# Shaping an antibody against a HEPN domain-containing protein

A lone histidine sits among the leucines, valines and glutamines of a mostly helical site on our target, a HEPN domain-containing protein from Gammaproteobacteria. The binder is an antibody Fv with a heavy and a light chain. All the structures and binding outcomes here come from computation, and none has been measured.

Target sequence: MALKNDYLQIAKRALKASNDTRKVQEKSAFLAYHAFESAGCALADHDGQGVGPSVSHNQKIQRFQQAAVNHCDSATQLKIATTAVLLHNLRNKLLYPNYDASSGTFSRPENMLTQSQSNSLRNDVKGIADEVEKII

Starting design: VH: QVQLQQSAAELARPGASVKMSCKASGYDPDFDAMHWIKQRPGQGLEWIGYILEVLGAAEYNQKFRDKTTLTADKSSSTAYMQLSSLTSEDSAVYYCARVDLQTFSNLYWGQGTLVTVSA VL: QAVVTQESALTTSPGETVTLTCRSSTGAVKNANVANWVQEKPDHLFTGLIGGNNKRVPGVPARFSGSLIGDKAALTITGAQTEDEAIYFCALRIPPYTVFGGGTKLTVL

Backbone model:
């Protein structure tokens, strides 16, 4: 069984779970992040790049973008890059209390984004995963 | 139509701090980044950093990490930049620029805020 | 530290096609570098022209186009006008930073 196919299945299951939890927007968004990273590992493996346990989250995203250069059209490459920036900034905010220096208070993850924003992220990641599936 | 209105010019003494603002109107995309850019007289542009207003998440050029603090007030669609421990090297025009992170087709610049640091 | 390099100056004539380029010290400019182009006119008037490598900002004349050509980002002005005389900056996302080029002064004679 090819490793790229395992990663794609992980991404698809994360997207299903993200959709099923859309009313809990921070968990839905975190599952979308998980799907994005897993789809990236699928494409990176397809491109012949390593995705093992020693590969950091940042390296996985870099390898996703490199693999996208070799396998995706320009529109998909750009969408991967912009989604990566957004999810990089979002990831930890979906998991932990967030200190807001301007107010001097903490915000819980569910207050970091709306359901509409979470749905928009999931839809973008779904589109990216669909393109990866077509390729691998 | 997006408009970015920046706060008025600042005159400050060395060692002080200033806080400037950038208010957006006519635009409400899901994920905007507000970038901040420095231009000293006769020089090019230096990227300071950006803030993702919806999340309060900021990324800084390492050169400016100890000099600047980026914040945002989501309810008023206003981003802020504070400069601390001012020196003459901080005398410049500072620009805000807004980019939609999902499309990158919306690139708008404010009119600039002049900061003058003099003894 | 990454450096973004542009032509310091270019001269063209009304009606001519001119291409400005933007090169990265870290390697070939790719779609993930998200090239942006901005125009500076006298008295610090900055106008965004192109975002996302090739996406024209609403209201920008169709004569302005962005592309990736070879290893560089490029801004092409097809049929230059006298009012296009300005300084043009590119910016590239070179994670974790955005890096501006030094600017190209375009003269239209």
């Amino acid at each position: 069984m090819a490793l790229k196919n395992d990663y794609l299945q992980i991404a698809k299951r994360a997207l299903k779970a993200s959709n099923d939890t859309r009313k809990v927007q921070e968990k839905s968004a975190f599952l979308a992040y998980h799907a994005f990273e897993s789809a990236g590992c699928a494409l990176a493996d397809h491109d012949g790049q390593g995705v093992g346990p020693s590969v950091s989250h940042n390296q996985k995203i870099q390898r996703f973008q490199q693999a996208a250069v070799n396998h995706c059209d320009s529109a998909t490459q750009l969408k991967i890059a912009t989604t990566a920036v957004l999810l990089h900034n979002l990831r930890n905010k979906l998991l932990y209390p967030n200190y807001d220096a301007s107010s001097g208070t903490f915000s819980r993850p569910e207050n970091m984004l709306t359901q509409s924003q979470s749905n928009s992220l999931r839809n973008d990641v779904k589109g990216i995963a669909d393109e990866v599936e077509k390729i691998i | 139509q997006v408009q970015l209105q920046q706060s008025a010019a600042e005159l400050a003494r060395p060692g002080a701090s200033v806080k400037m603002s950038c208010k957006a109107s006519g635009y409400d995309p899901d994920f905007d980044a507000m970038h901040w850019i420095k231009q000293r007289p006769g020089q090019g542009l230096e990227w300071i950093g950006y803030i993702l207003e919806v999340l309060g998440a900021a990324e800084y050029n390492q050169k400016f990490r100890d000099k600047t603090t980026l914040t945002a007030d989501k309810s008023s669609s206003t981003a802020y930049m504070q400069l601390s421990s001012l020196t003459s090297e901080d005398s410049a025009v500072y620009y805000c620029a807004r980019v939609d992170l999902q499309t990158f087709s919306n690139l708008y610049w404010g009119q600039g805020t002049l900061v003058t640091v003099s003894a | 530290q990454a450096v973004v390099t542009q032509e310091s100056a270019l001269t063209t004539s009304p009606g001519e096609t001119v291409t400005l380029t933007c090169r990265s010290s870290t390697g070939a400019v790719k779609n993930a570098n998200v090239a942006n182009w901005v125009q500076e006119k006298p008295d610090h008037l900055f106008t965004g022209l192109i975002g996302g490598n090739n996406k024209r900002v609403p209201g920008v004349p169709a004569r302005f186009s962005g592309s990736l050509i070879g290893d560089k980002a490029a801004l092409t002005i097809t049929g230059a006008q006298t009012e296009d005389e300005a300084i043009y900056f590119c910016a590239l996302r070179i994670p974790p930073y955005t890096v501006f080029g030094g600017g190209t002064k375009l003269t239209v004679l």

Binder residues are marked heavy or light, and numbering runs sequentially along each chain rather than following an antibody scheme.

## 1. Heavy position 30

Is the variant with D to L at heavy position 30 predicted to be the better binder?

Result: No, it is predicted worse, and the starting design remains the running best. Heavy D30, in CDR-H1, rests against target Q117 and shares a backbone hydrogen bond with it. The leucine variant cannot be placed reliably on the target, so its contacts are unknown. A greasy side chain may suit this polar spot poorly.

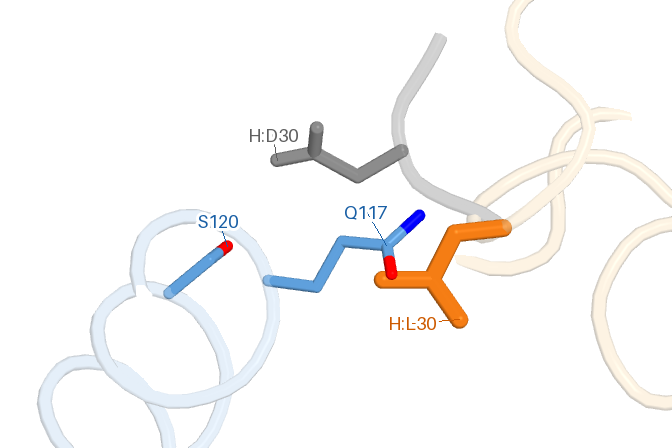
D to L at heavy position 30 is laid onto the earlier design's pose, with the old side chain gray, the new one orange, and target Q117 and S120 blue. In every panel, a dashed line is a polar contact in that particular model; the description keeps to bonds found in a majority of the models.

## 2. Light positions 32 and 95

Do A to V at light position 32 and P to V at light position 95 improve recognition of the target?

Result: Yes, predicted recognition improves greatly, and this variant becomes the running best. In CDR-L1, light A32 only grazes target Q65 and A81, whereas valine nestles against target Q65, V69 and Q77. In CDR-L3, light P95 has no lasting contact, whereas valine meets target N58, I61 and Q62, with a backbone hydrogen bond to the last.

Elsewhere, heavy Y50 reaches target V85 and light V34 reaches target T82, while light N31 loses its hydrogen bond to target Q77. Both valines plausibly fill spare room, and replacing proline frees a backbone NH, but neither change can claim the gain alone.

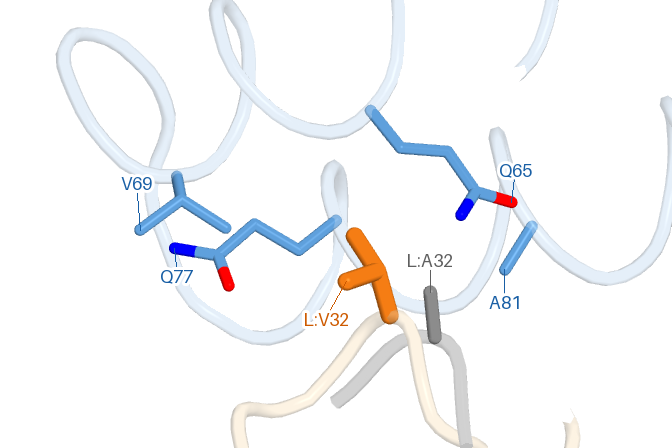
A to V at light position 32 is shown with target Q65, V69, Q77 and A81.

## 3. Heavy position 101

Can you tell whether L to V at heavy position 101 makes this a weaker binder?

Result: It is predicted stronger, in fact, and the change joins the running best. Both side chains lie against target V85 and L86, a hydrophobic patch facing CDR-H3. Heavy F31 now reaches target L121 and heavy L55 reaches target L94 and P109, while light V34 lets go of target T82. The shorter valine may let neighbouring loops settle closer while still covering the patch.

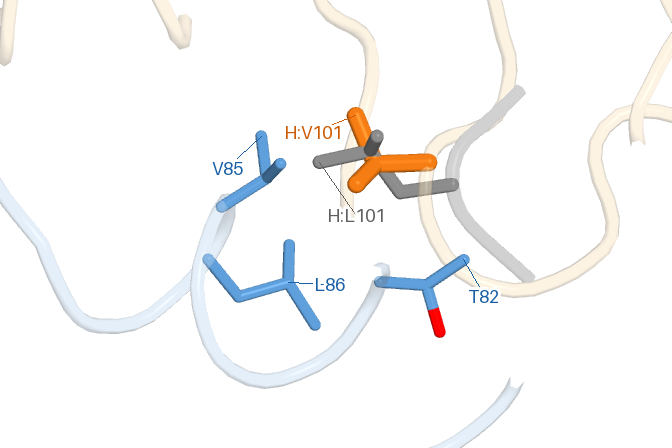
L to V at heavy position 101 is shown with target T82, V85 and L86.

## 4. Heavy position 57 and light position 34

You need a binder at least as good as the running best. Does A to S at heavy position 57, with V to M at light position 34, clear that bar?

Result: No, it is predicted to fall short. Heavy S57 keeps alanine's contact with target N89 and adds a hydrogen bond. Light M34 extends valine's reach from target L78 to A81 and T82 as well. Meanwhile, heavy L55 trades target K93, L94 and P109 for N89. New contacts need not mean a better fit, and either change could be responsible.

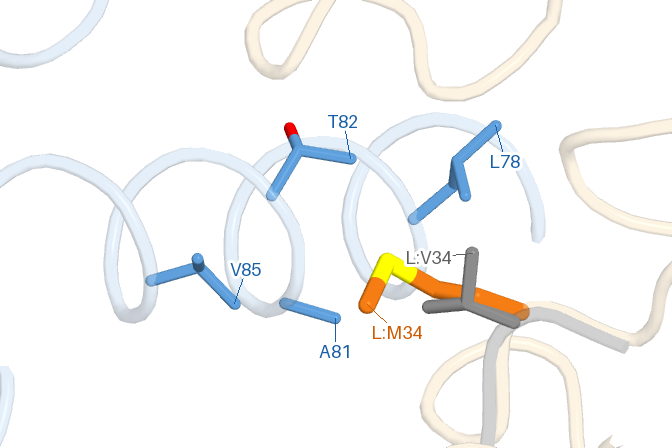
V to M at light position 34 is shown with target L78, A81, T82 and V85.

## 5. Heavy position 57 and light position 30

A to S at heavy position 57 with K to T at light position 30: keep or toss?

Result: Toss, because predicted binding worsens. The serine again adds a hydrogen bond to target N89, and light T30 touches target V69 as the lysine does. Light V95 loses its backbone hydrogen bond to target Q62, and heavy L55 leaves target L94 and P109. Burying a hydroxyl can cost more than its hydrogen bond repays, but this pair cannot show which change hurts.

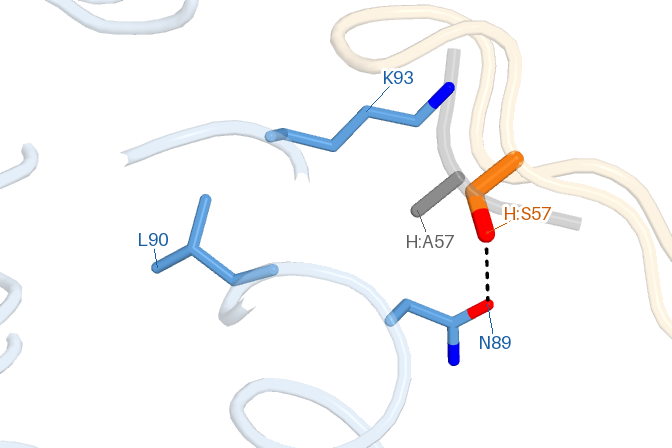
A to S at heavy position 57 is shown with target N89, L90 and K93.

## 6. Heavy position 28

Is the variant with D to T at heavy position 28 predicted to be the better binder?

Result: No, it is predicted comparable, and the running best keeps its aspartate. Neither side chain holds a contact with the target, which probably explains why removing the charge matters so little.

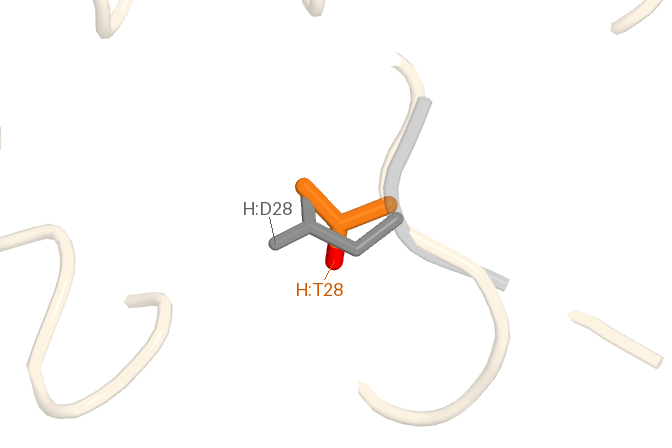
D to T at heavy position 28 is shown, with no target residue near enough to draw.

## 7. Heavy position 57 and light position 94

Does A to S at heavy position 57, with I to Y at light position 94, confer improved recognition?

Result: No, predicted recognition worsens sharply. Heavy S57 makes its familiar hydrogen bond to target N89, while neither light I94 nor light Y94 engages the target steadily. Light P96 gains target H88, and heavy L55 loses target K93, L94 and P109. The bulky tyrosine might disturb CDR-L3, though the pairing leaves that open.

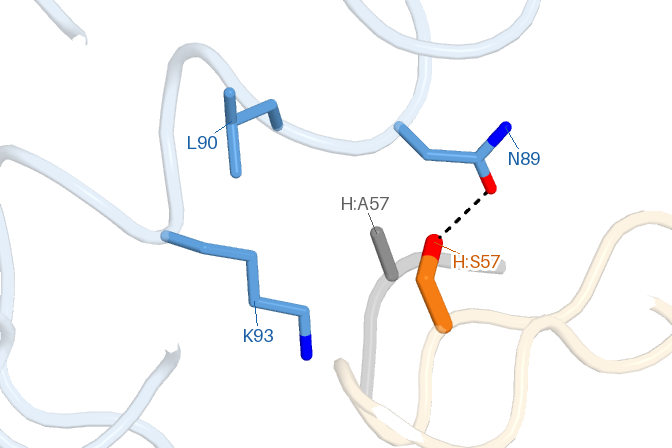
A to S at heavy position 57 appears beside target N89, L90 and K93.

## 8. Light position 30

Might K to T at light position 30, on its own, make a weaker binder?

Result: Yes, it is predicted weaker, so variant 5 does not need the serine to explain its setback. Both residues touch target V69, although heavy L55 slips from target K93, L94 and P109. Lysine's long chain or its charge may suit this spot, but the local contacts do not settle why.

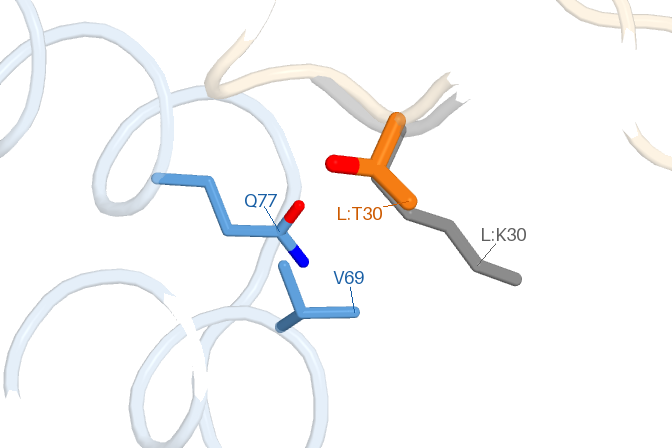
K to T at light position 30 is shown with target V69 and Q77.

## 9. Light position 94

Does I to Y at light position 94, alone, at least match the running best?

Result: No, it is predicted to fall far short, which could account for variant 7 too. Neither residue has a stable target contact. Light P96 again meets target H88, light V32 gains target A81, and heavy L55 loses the same partners as before. The effect seems indirect, perhaps because the aromatic ring reshapes the loop that carries light V95.

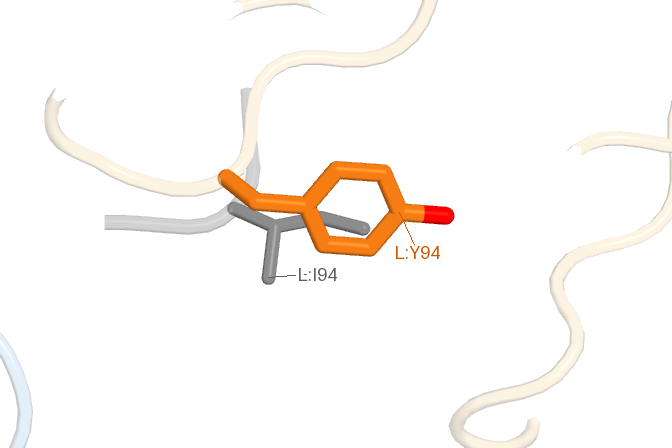
I to Y at light position 94 is shown, with no target residue within drawing range.

## 10. Light position 32

V to G at light position 32: keep or toss, binding-wise?

Result: Toss, as modelled binding is much worse. Valine fits against target Q65, V69 and Q77, while glycine merely brushes target Q77 and A81. Removing the side chain probably leaves a gap and loosens the loop. This supports a role for the valine, without revealing its share of the gain in variant 2.

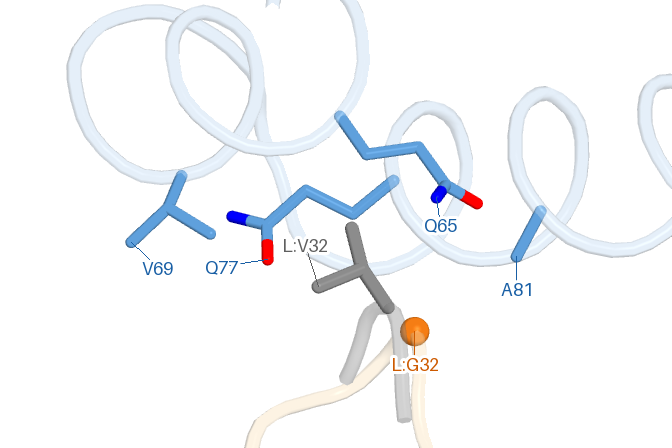
V to G at light position 32 is shown with target Q65, V69, Q77 and A81.

## 11. Light position 52

Is G to R at light position 52 predicted to give the better binder?

Result: No, it is predicted far worse. Light G52, in CDR-L2, scarcely reaches target L78, whereas arginine presses against it. Light N31 also gains target L78, and heavy G56 forms a backbone hydrogen bond to target K93 as heavy L55 leaves that residue. A large charged group beside a leucine is plausibly hard to accommodate and may shift the antibody.

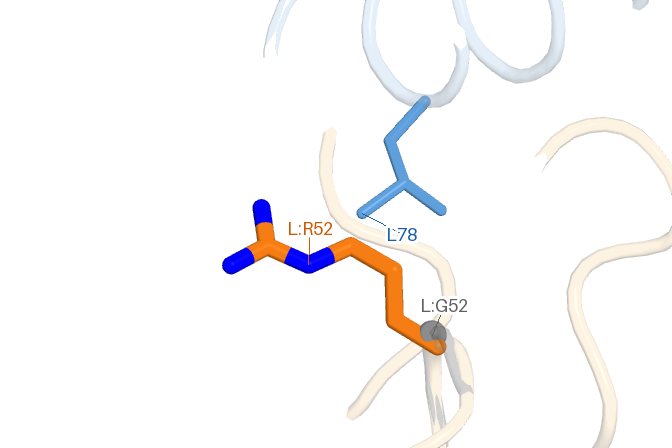
G to R at light position 52 is shown with target L78.

## 12. Heavy position 107 and light position 57

Do L to F at heavy position 107 and V to M at light position 57 improve recognition?

Result: No, computed recognition worsens. Neither position holds on to the target before or after. Light V95 gains target N58, while heavy L55 loses target K93, L94 and P109. The larger side chains may alter packing within the antibody, but the contacts give no clear explanation.

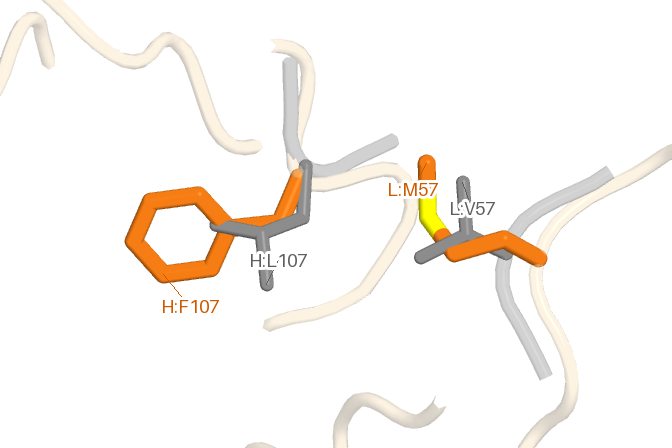
L to F at heavy position 107 and V to M at light position 57 are shown, with no target residue close enough to draw.

## 13. Heavy position 101

Would you say that V to G at heavy position 101 weakens the binder?

Result: Yes, it is predicted much weaker. Valine covers target V85 and L86, but glycine only skims target T82 and L86. Heavy D30 also loses its backbone hydrogen bond to target Q117. Together with variant 3, this suggests that the patch needs hydrophobic cover of a particular size, with valine fitting better than leucine or glycine.

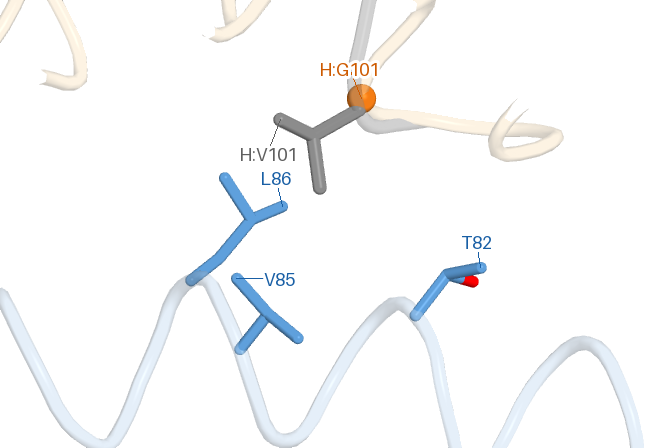
V to G at heavy position 101 is shown with target T82, V85 and L86.

## 14. Heavy position 104 and light position 93

The bar is still the running best. Does F to G at heavy position 104, with R to M at light position 93, reach it?

Result: Yes, it is predicted to match, though it is not carried forward. Heavy F104 leans on target T82, which glycine hardly reaches. Light M93 keeps arginine's contact with target V85 and adds target A81. A gain may offset a loss, or both changes may matter little. Heavy L55 loses target L94 and P109 here too, so that recurring loss alone is a doubtful explanation for earlier setbacks.

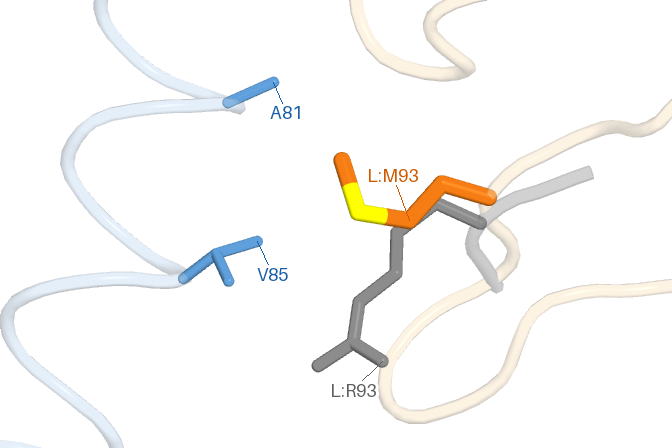
R to M at light position 93 is shown with target A81 and V85.

## What the predictions favor

The overall best is variant 3, predicted far better than the start. It carries A to V at light position 32, P to V at light position 95 and L to V at heavy position 101, and its interface is modelled with confidence.

Final design: VH: QVQLQQSAAELARPGASVKMSCKASGYDPDFDAMHWIKQRPGQGLEWIGYILEVLGAAEYNQKFRDKTTLTADKSSSTAYMQLSSLTSEDSAVYYCARVDVQTFSNLYWGQGTLVTVSA VL: QAVVTQESALTTSPGETVTLTCRSSTGAVKNVNVANWVQEKPDHLFTGLIGGNNKRVPGVPARFSGSLIGDKAALTITGAQTEDEAIYFCALRIVPYTVFGGGTKLTVL

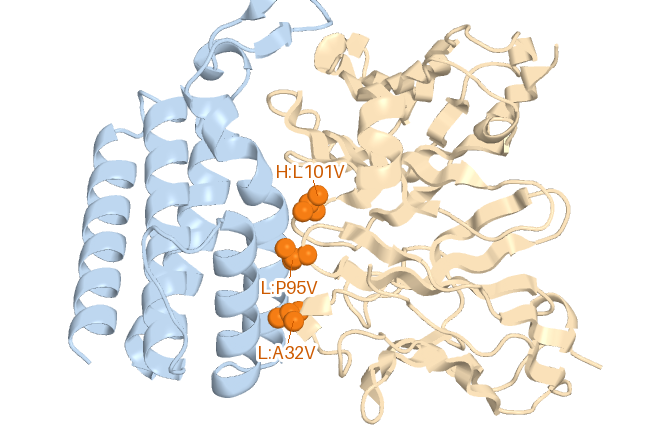
The whole final complex is shown with the target pale blue, the binder pale orange, and side chains that differ from the start as orange spheres.

The predictions favor compact hydrophobic side chains against this target's helices: heavy V101 on target V85 and L86, light V32 on target Q65, V69 and Q77, and light V95, never tested alone, on target I61 and Q62. They also prefer aspartate to leucine at heavy position 30, and lysine to threonine at light position 30. Among the unvaried positions, heavy F31 and heavy L55 supply broad hydrophobic contact, while heavy Q102 hydrogen-bonds to target S120 and D124.

The predictions disfavor glycine at light position 32 or heavy position 101, arginine at light position 52, and tyrosine at light position 94. They point to a binder that covers the site with snug, modest side chains and is cautious about added bulk, even where a residue does not touch the target.